Side-chain replacements in an antibody Fv modelled against a Neisseria Tli4 family protein

The starting design was an antibody Fv of 233 residues, which sat with its loops gathered around a helix near the target's N-terminus and the loop that follows it. The target was a T6SS immunity protein of the Tli4 family from an unclassified Neisseria, possibly a single domain of it. All structures and binding outcomes described here were computed predictions, not measurements.

Target sequence: MVSEKSALAKIFKITGYRTIRQGKLNINGMSGTEKLIKWQGNKYMLIWERDGGNPRIMMKFGADRAEGTKRSETEILAIWDTVLPTLKPVE

Starting design: VH: QVQLQQSGPELVRPGVSVKISCKGSGYTSDLYNMHWVKQSHAKSLEWIGVFSVLTDHVNYNQKFKGRATMTVDKSSSTAYMELARLTSEDSAIYYCAREDLNLDKDYDDEYWGQGTSVTVSS VL: DIVLTQSPASLAVSLGQRATISCRASESVNIFGVDFMNWFQQKPGQPPKLLISAADILASGVPARFIGSGSGTDFSLNIHPVEEDDTAMYFCQQIKGGYATFGGGTKLEIK

The predicted pose of the binder on its target:
Amino acid sequence: MVSEKSALAKIFKITGYRTIRQGKLNINGMSGTEKLIKWQGNKYMLIWERDGGNPRIMMKFGADRAEGTKRSETEILAIWDTVLPTLKPVE
Amino acid sequence: QVQLQQSGPELVRPGVSVKISCKGSGYTSDLYNMHWVKQSHAKSLEWIGVFSVLTDHVNYNQKFKGRATMTVDKSSSTAYMELARLTSEDSAIYYCAREDLNLDKDYDDEYWGQGTSVTVSS
Amino acid sequence: DIVLTQSPASLAVSLGQRATISCRASESVNIFGVDFMNWFQQKPGQPPKLLISAADILASGVPARFIGSGSGTDFSLNIHPVEEDDTAMYFCQQIKGGYATFGGGTKLEIK
């Protein structure tokens, strides 16, 4: 099983992305930052990280395959926007 | 075993172009970045750019943008770097370097070609 | 461009002791908790060889006596214990945002 750090290190080395959305974002009392990116070929990575690094959530759609995802961008953003507010502080 | 074999030495006059090849072999993933790096006579390394095979996108060092062109022929597993309008300052050893992006592995693999000497004579 | 300043430019270390090489970046190389700092070894007549990626992840086949550390702008490579085969040039490299630069290099000699 690959560590989250190792996966992030590789994903951020893939070039040719544009930022769909980025900025500070408070989720359930946790201040943090989101970054949502798209590569050519319908490939997405969405991440939110609390200031200080814990917790972090990451979603990938087609980012490790040549053909990319069949989901639309609208659908991907809707999934993210539905899931992210359910994140609760751990410990 | 992964190996990168680069094309042979080039001796050229100023103002022409050179195109260096880098052929990969062995058990390799289709998820990789190909970098090109310049080293002038046992001095510092200078990054030229990176080709991401997943996206076919290239990031160039601004110093080389407009002069360097990096491509990959996926069917032959061969990367190319063409450098135009050569001057004596381009005389160096040029390396290709393959960066493994396989997400199923915890460790990074990176493989380097043997280098291609380019000499630009005035 | 992110400038990497390595120190020292050269050092000589007795066999079995510790070598420490520093790399300071002109700005943070961190993205979402990952520091995009690599370390390379280069022996004469050979291409560079990756030792460490993401500040502290050991590359395949690299002995555990090579230890990368640091975060943000300040990084180090420690080699302990040093062996005769460690005589080489060492380079740091950042690749934040998919654009790379190298440090100026450090020559390590084993006494």
């Amino acid at each position: 099983m690959v560590s989250e750090k190792s996966a992030l290190a590789k994903i951020f080395k893939i070039t040719g992305y544009r930022t769909i959305r980025q900025g500070k974002l408070n989720i359930n009392g946790m201040s943090g930052t989101e970054k949502l990116i798209k590569w050519q070929g319908n490939k997405y990575m969405l991440i939110w990280e609390r200031d200080g690094g814990n917790p972090r959530i990451m979603m990938k759609f087609g980012a490790d395959r040549a053909e990319g995802t069949k989901r639309s961008e609208t659908e991907i953003l809707a999934i993210w926007d539905t899931v992210l507010p359910t994140l609760k502080p751990v410990e | 075993q992964v190996q990168l074999q680069q094309s042979g030495p080039e001796l050229v006059r100023p103002g022409v172009s050179v195109k260096i090849s880098c052929k990969g072999s062995g058990y390799t993933s289709d998820l990789y970045n190909m970098h090109w790096v310049k080293q002038s006579h046992a001095k510092s390394l200078e990054w030229i750019g990176v080709f991401s095979v997943l996206t076919d996108h290239v990031n160039y060092n601004q110093k080389f943008k407009g002069r360097a062109t990096m491509t990959v022929d996926k069917s032959s597993s061969t990367a190319y770097m063409e450098l135009a309008r050569l001057t004596s300052e381009d005389s160096a050893i040029y390396y290709c370097a393959r960066e493994d992006l396989n997400l199923d592995k915890d460790y990074d693999d990176e493989y380097w070609g043997q280098g291609t000497s380019v000499t630009v004579s005035s | 461009d992110i400038v990497l300043t390595q120190s020292p430019a050269s050092l000589a270390v007795s066999l079995g002791q510790r070598a420490t090489i520093s790399c300071r970046a002109s700005e943070s190389v961190n993205i979402f908790g990952v520091d995009f700092m690599n370390w390379f070894q280069q022996k004469p007549g050979q291409p560079p060889k990756l030792l460490i990626s993401a500040a502290d992840i050991l590359a395949s086949g690299v002995p555990a006596r090579f230890i990368g550390s640091g975060s943000g702008t300040d990084f180090s490579l420690n080699i302990h214990p040093v062996e005769e085969d460690d005589t080489a040039m060492y380079f740091c490299q950042q690749i934040k945002g998919g654009y790379a630069t190298f440090g100026g290099g450090t020559k390590l000699e084993i006494k």

Residues were numbered sequentially along each chain, not by an antibody scheme. Heavy CDR-H2 lay against the target loop at Thr15 and Gly16. CDR-H3 offered backbone hydrogen bonds to target Lys10 and salt bridges to target Lys13, while light CDR-L1 covered target Ala9 and Phe12 on the same helix. Each variant was made from, and compared with, the best design so far, termed the reference.

According to the prediction, heavy p.Ser52Val made the binder worse at holding the target. The CDR-H2 serine had hydrogen bonded to both the backbone and the side chain of target Thr15. The variant could not be placed reliably, but valine's lack of a hydroxyl was a plausible cause.

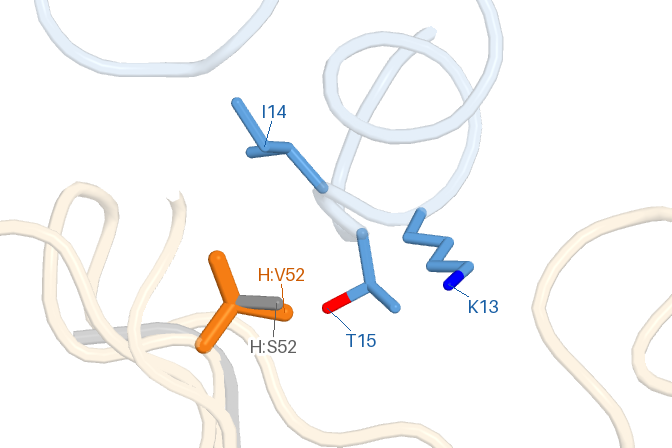
Heavy p.Ser52Val laid onto the earlier pose near target Lys13, Ile14 and Thr15, with the old side chain gray, the new one orange and target residues blue. Only one of the repeated predictions is pictured each time, with dashes for its possible hydrogen bonds; the text counts only contacts that most of the models share.

Heavy p.Glu99Asp had essentially no effect on predicted binding and was not retained. The shorter acid in CDR-H3 kept the salt bridge to target Lys13 but no longer packed against it, suggesting that charge mattered more here than length.

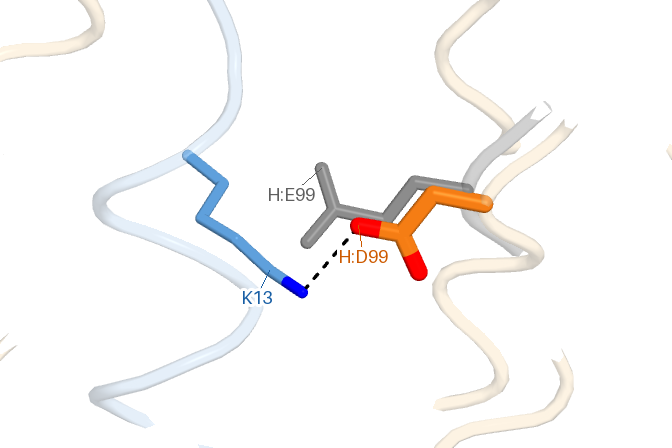
Heavy p.Glu99Asp beside target Lys13.

With heavy p.Asp109Glu, binding was expected to increase, and this variant became the reference. Neither acid at this CDR-H3 position made steady contact with the target. Elsewhere, heavy Lys105 gained a backbone hydrogen bond to target Ser6 and light Phe32 reached target Glu34, while heavy Ser52 lost its packing against target Thr15. The benefit was presumably indirect.

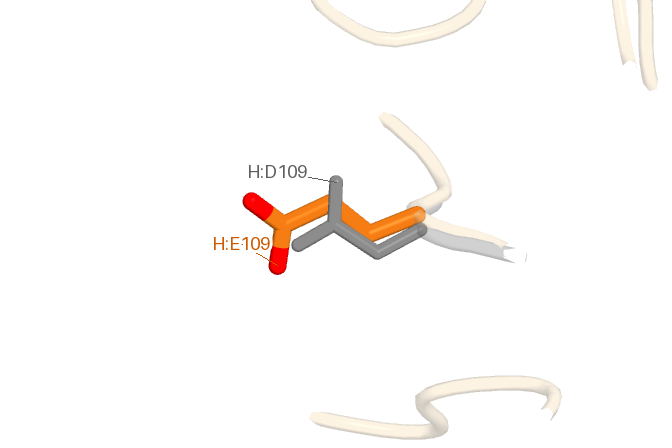
Heavy p.Asp109Glu, with no target residue near enough to be drawn.

The heavy p.His57Glu variant was predicted to associate with the target far less readily than the reference. The CDR-H2 histidine had rested against target Thr15 and Gly16 and hydrogen bonded to both. No dependable pose emerged with glutamate, whose flexible, charged side chain may have been a poor substitute for the ring.

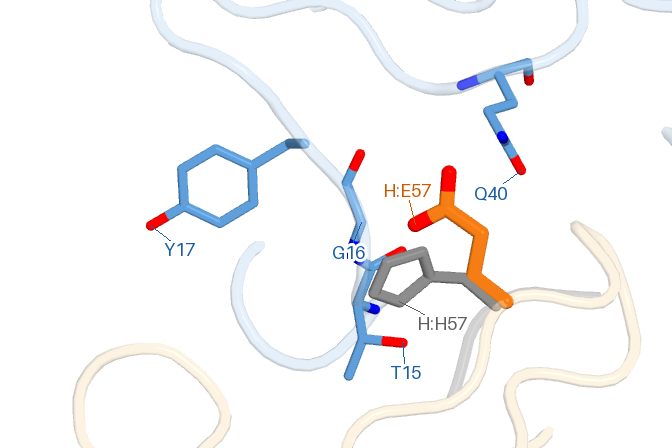
Heavy p.His57Glu superposed on the earlier pose, with target Thr15, Gly16, Tyr17 and Gln40.

Combining heavy p.Leu54Asp and p.Thr55Ser gave a large loss of predicted affinity. The leucine had packed against target Ile14, Lys43, Asp64 and Arg65; in a shifted pose, aspartate instead hydrogen bonded to target Trp39 and, through its backbone, Lys43. Serine preserved the threonine's contacts with target Thr15 and Trp39. Removing nonpolar surface from CDR-H2 may have been costly, but neither replacement was tested alone.

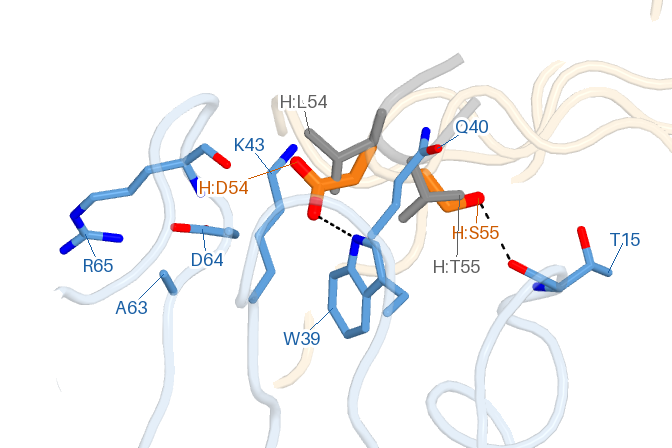
Heavy p.Leu54Asp and p.Thr55Ser among target residues including Thr15, Trp39, Lys43 and Arg65.

In the prediction, heavy p.Lys105Asn with light p.Phe32Ile made the binder better at holding the target, and both were carried forward. The asparagine bonded to target Lys10 through its side chain, whereas the lysine had used its backbone to reach target Ser6 and Lys10. The phenylalanine had covered target Thr33 to Lys35, Ile47 and Glu49, but isoleucine settled against the nonpolar ring of target Phe12. The pose shifted, trading some contacts for backbone hydrogen bonds from heavy Leu54 to target Trp39 and from heavy Leu103 to target Arg56. The gain could not be assigned to either replacement.

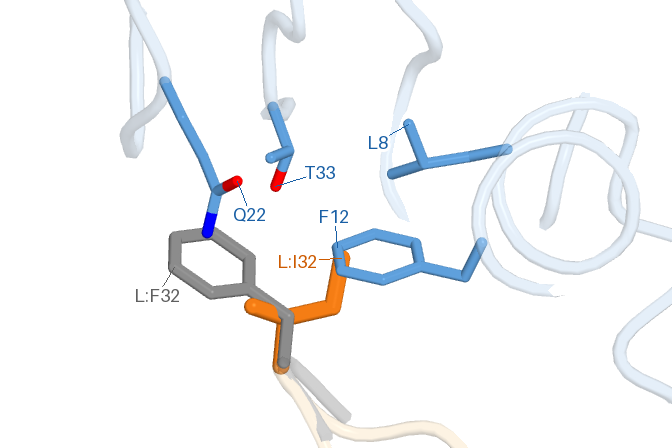
Light p.Phe32Ile, with the old binder laid onto the new pose, near target Leu8, Phe12, Gln22 and Thr33.

Light p.Ile57Val was computed to be strongly unfavorable. This CDR-L2 isoleucine had only grazed target Ser3 in the reference, yet the variant had no reliable placement. So slight a contact did not explain the result.

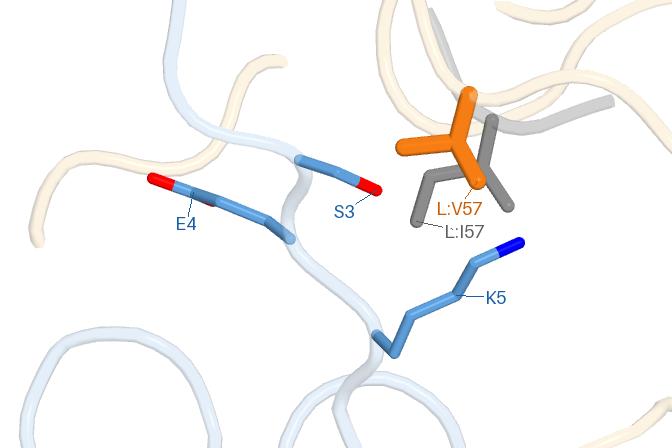
Light p.Ile57Val overlaid on the earlier pose beside target Ser3, Glu4 and Lys5.

When heavy p.Asn105Asp was paired with light p.Phe36His, binding was expected to stay level with the reference, which was kept. Aspartate held target Lys10 through a backbone hydrogen bond instead of its side chain. Histidine merely brushed target Ala9 and Phe12, where phenylalanine had packed against both and Lys13. New salt bridges, from heavy Asp104 to target Lys60 and heavy Asp106 to target Arg56, may have offset the lost packing.

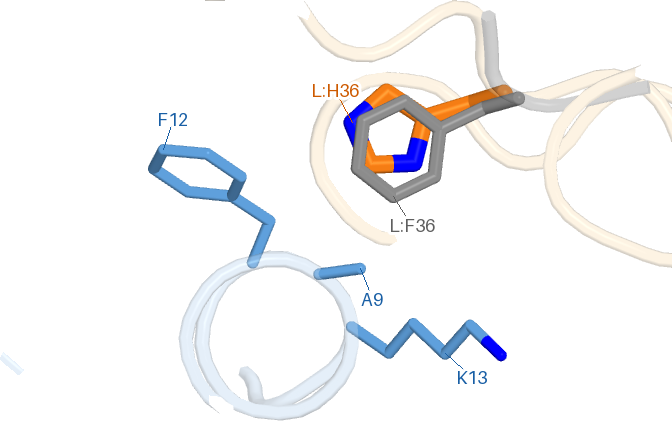
Light p.Phe36His with target Ala9, Phe12 and Lys13.

The heavy p.Thr55Asp variant was modelled as associating far less readily than the reference. Threonine had nestled against target Thr15, Gly16 and Trp39, with hydrogen bonds to the Thr15 backbone and to Gln40. The variant's pose was uncertain, but a charge was probably hard to accommodate in such close quarters.

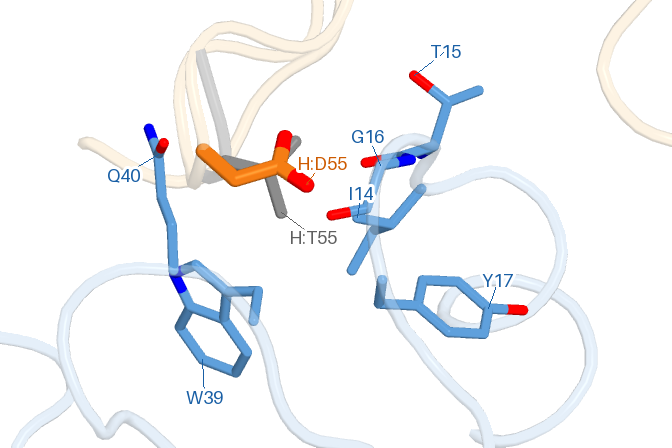
Heavy p.Thr55Asp laid onto the earlier pose near target Thr15, Gly16, Trp39 and Gln40.

Heavy p.Asn33Leu brought a large loss of predicted affinity. The CDR-H1 asparagine had hydrogen bonded to the backbone of target Lys13. Leucine, similar in size but nonpolar, only packed against that residue, and heavy Leu101 ceased to do so. The amide's hydrogen bond therefore appeared important.

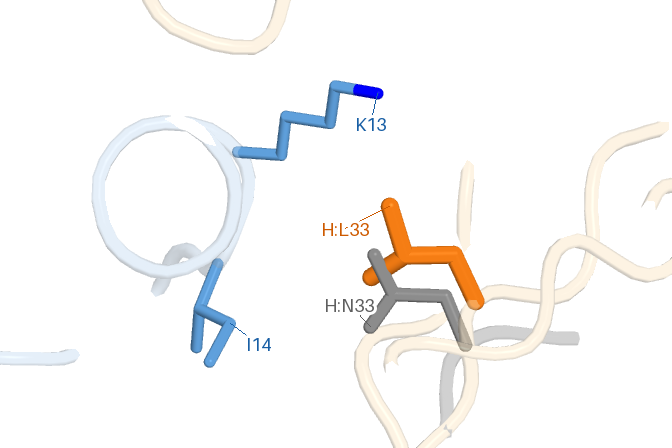
Heavy p.Asn33Leu beside target Lys13 and Ile14.

According to the prediction, heavy p.His57Val left the binder far worse at holding the target. Valine still packed against target Thr15 and Gly16, but its hydrogen bond to Thr15 came from the backbone, where histidine had used its side chain. Together with the glutamate result, this suggested a need for the ring's particular combination of shape and polarity.

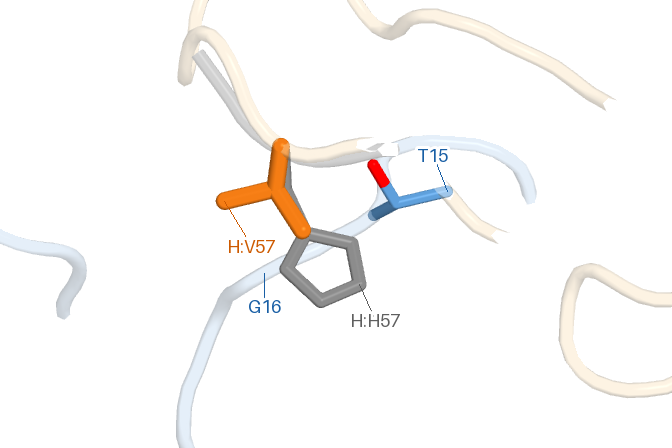
Heavy p.His57Val with target Thr15 and Gly16.

Heavy p.Glu99Tyr together with light p.Gly98Asn was predicted to be unfavorable. Tyrosine gave up the salt bridge to target Lys13 and found no lasting contact. In CDR-L3, where glycine had scarcely reached target Thr15, asparagine packed against Thr15 and Lys13 and bonded to the latter's backbone. The lost charge was a likely cause, consistent with the earlier tolerance of aspartate, although the pairing left this unproven.

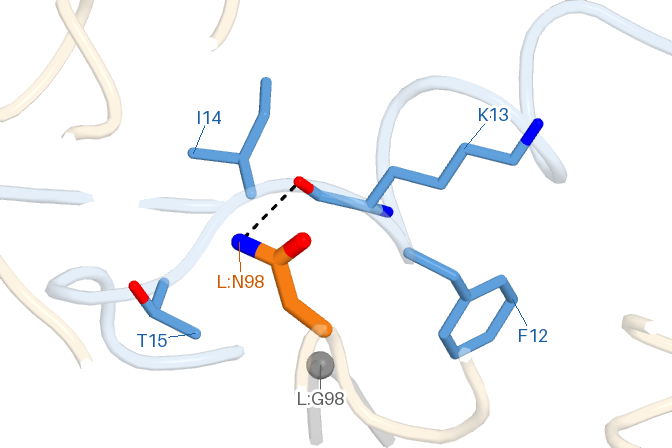
Light p.Gly98Asn alongside target Phe12 to Thr15.

With light p.Asp56Ser, binding was expected to increase, and the replacement joined the reference. This CDR-L2 aspartate had formed a salt bridge with target Lys5 in the starting design, but by now had no steady partner, and serine found none either. Light Ile95 gained packing against target Lys13; otherwise the contacts offered little explanation.

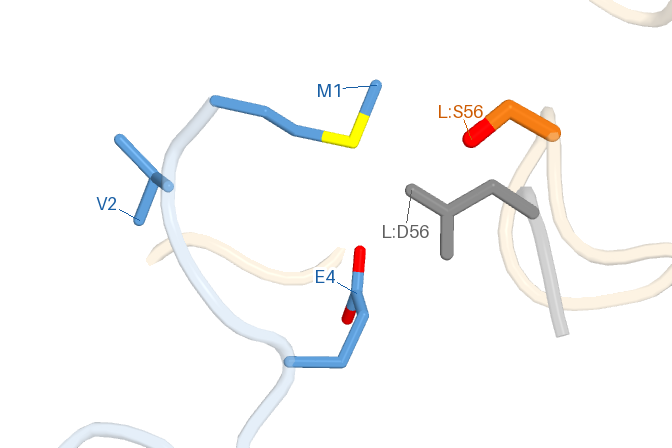
Light p.Asp56Ser near target Met1, Val2 and Glu4.

The variant carrying heavy p.Leu103Asp and p.Asp106Leu was predicted to associate less readily than the reference. Heavy Leu103 had packed against target Ala7, Lys10 and Met58 and bonded through its backbone to Arg56, whereas aspartate kept only Ala7. Leucine at heavy position 106 forfeited a salt bridge to target Arg56. Hydrogen bonds from heavy Asn105 and Tyr107 to target Lys10 also disappeared, suggesting a wider loosening of CDR-H3.

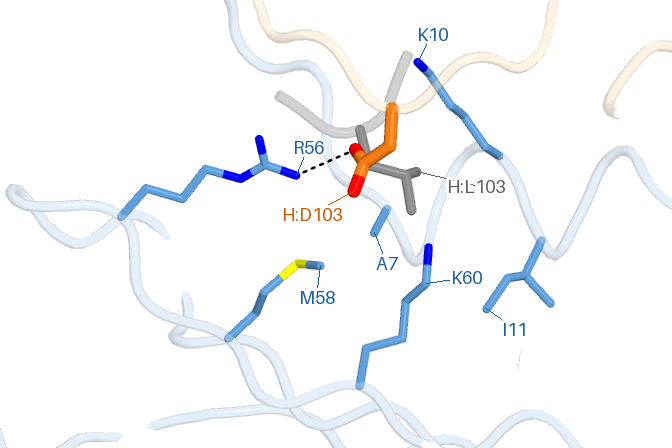
Heavy p.Leu103Asp among target residues including Ala7, Lys10, Arg56 and Met58.

Heavy p.Ser52Asp produced a large loss of predicted affinity. Aspartate retained the hydrogen bond to the backbone of target Thr15 but not that to its side chain. Heavy His57, Asn59 and Leu101 also lost contacts along the same target loop. As with valine, the position seemed to prefer a small hydroxyl side chain.

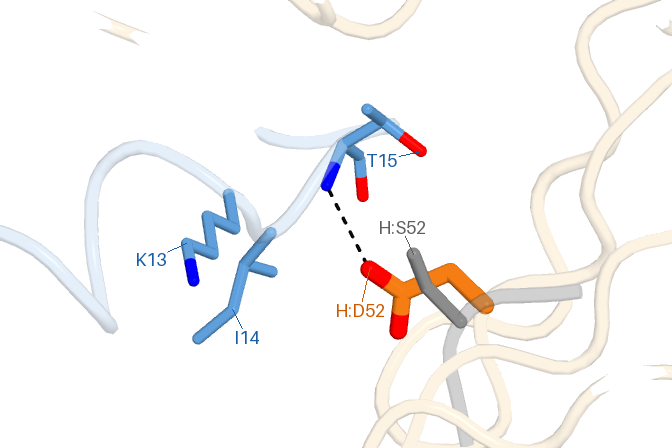
Heavy p.Ser52Asp beside target Lys13, Ile14 and Thr15.

As modelled, heavy p.Thr55Leu made the binder far worse at holding the target, and no trustworthy pose was found. Leucine lacked the hydroxyl with which threonine had engaged the backbone of target Thr15, and may have crowded target Gly16 and Trp39. Since aspartate had also fared badly, a small, neutral, polar residue appeared to fit best.

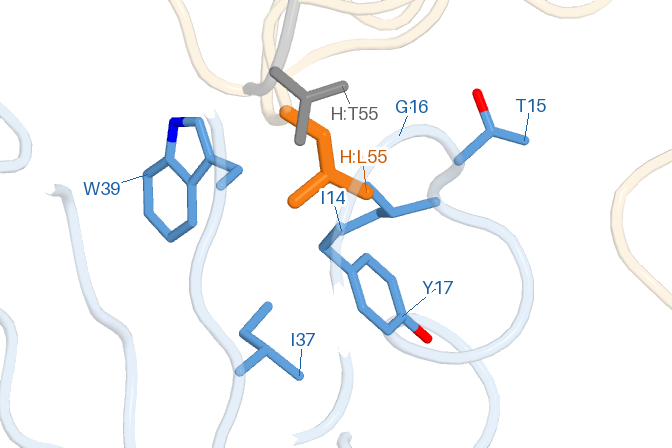
Heavy p.Thr55Leu superposed on the earlier pose near target Thr15, Gly16, Ile37 and Trp39.

Light p.Phe36Leu was strongly unfavorable for predicted binding. The phenylalanine had lain across target Ala9, Phe12 and Lys13, and the leucine variant could not be positioned with confidence. A flat ring may suit this face of the helix, since histidine had been tolerated, albeit alongside another replacement.

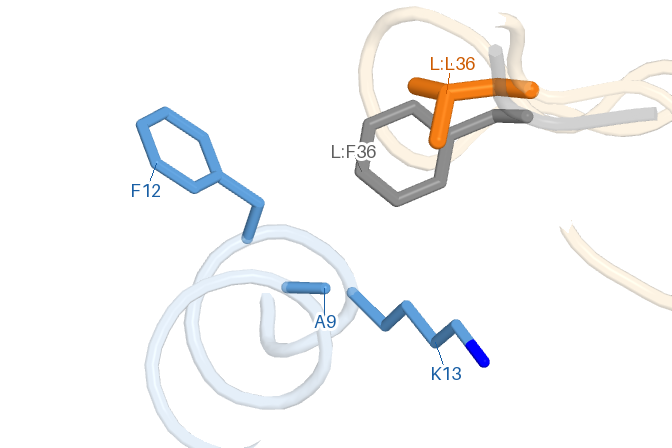
Light p.Phe36Leu overlaid on the earlier pose with target Ala9, Phe12 and Lys13.

With heavy p.Asn102Trp and p.Leu103Asn, binding was expected to fall far below that of the reference. The original asparagine had bonded through its backbone to target Lys10, and the leucine had packed against target Ala7, Lys10 and Met58. Added bulk or lost nonpolar packing could have been responsible, but the pose was unresolved and the effects could not be separated.

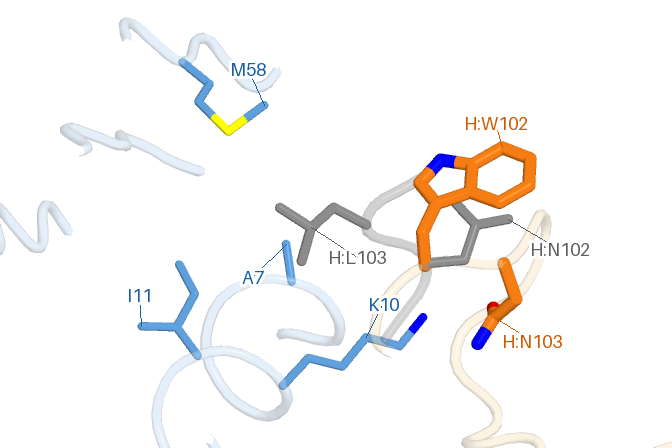
Heavy p.Asn102Trp and p.Leu103Asn laid onto the earlier pose near target Ala7, Lys10, Ile11 and Met58.

The best design overall carried heavy p.Lys105Asn and p.Asp109Glu with light p.Phe32Ile and p.Asp56Ser. It was predicted to bind far better than the starting design, and its interface was modelled with moderate confidence.

Final design: VH: QVQLQQSGPELVRPGVSVKISCKGSGYTSDLYNMHWVKQSHAKSLEWIGVFSVLTDHVNYNQKFKGRATMTVDKSSSTAYMELARLTSEDSAIYYCAREDLNLDNDYDEEYWGQGTSVTVSS VL: DIVLTQSPASLAVSLGQRATISCRASESVNIIGVDFMNWFQQKPGQPPKLLISAASILASGVPARFIGSGSGTDFSLNIHPVEEDDTAMYFCQQIKGGYATFGGGTKLEIK

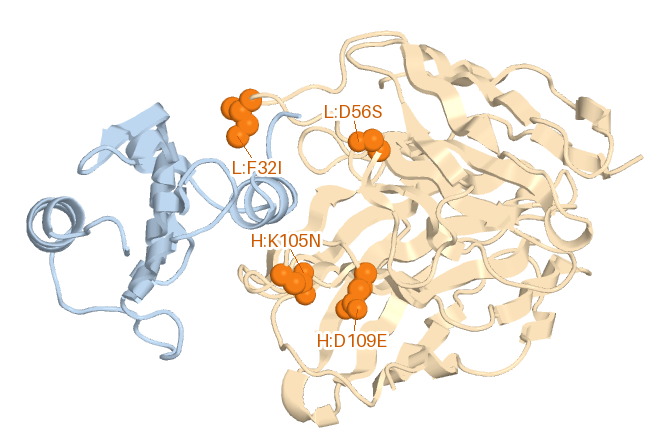
The whole final complex, with the target pale blue, the binder pale orange and side chains that differ from the start as orange spheres.

Taken together, the predictions favored a close polar fit to the target segment from Lys13 to Gly16: an amide at heavy Asn33, small hydroxyl side chains at heavy Ser52 and Thr55, and an imidazole at heavy His57. Along the helix, they favored an acid at heavy position 99 facing target Lys13, a ring at light position 36 over target Ala9 and Phe12, and CDR-H3 hydrogen bonds around target Lys10. Leucines at heavy positions 54 and 103, an acid at heavy 106, asparagine at heavy 105 and isoleucine at light 32 were also preferred, though only on the evidence of paired replacements.

The predictions argued against acidic or aliphatic replacements at heavy positions 52, 55 and 57, against leucine at heavy 33 or light 36, and against shortening light Ile57. They favored leaving the central contacts intact and varying their surroundings, including positions such as heavy 109 and light 56 that had no steady contact with the target when replaced.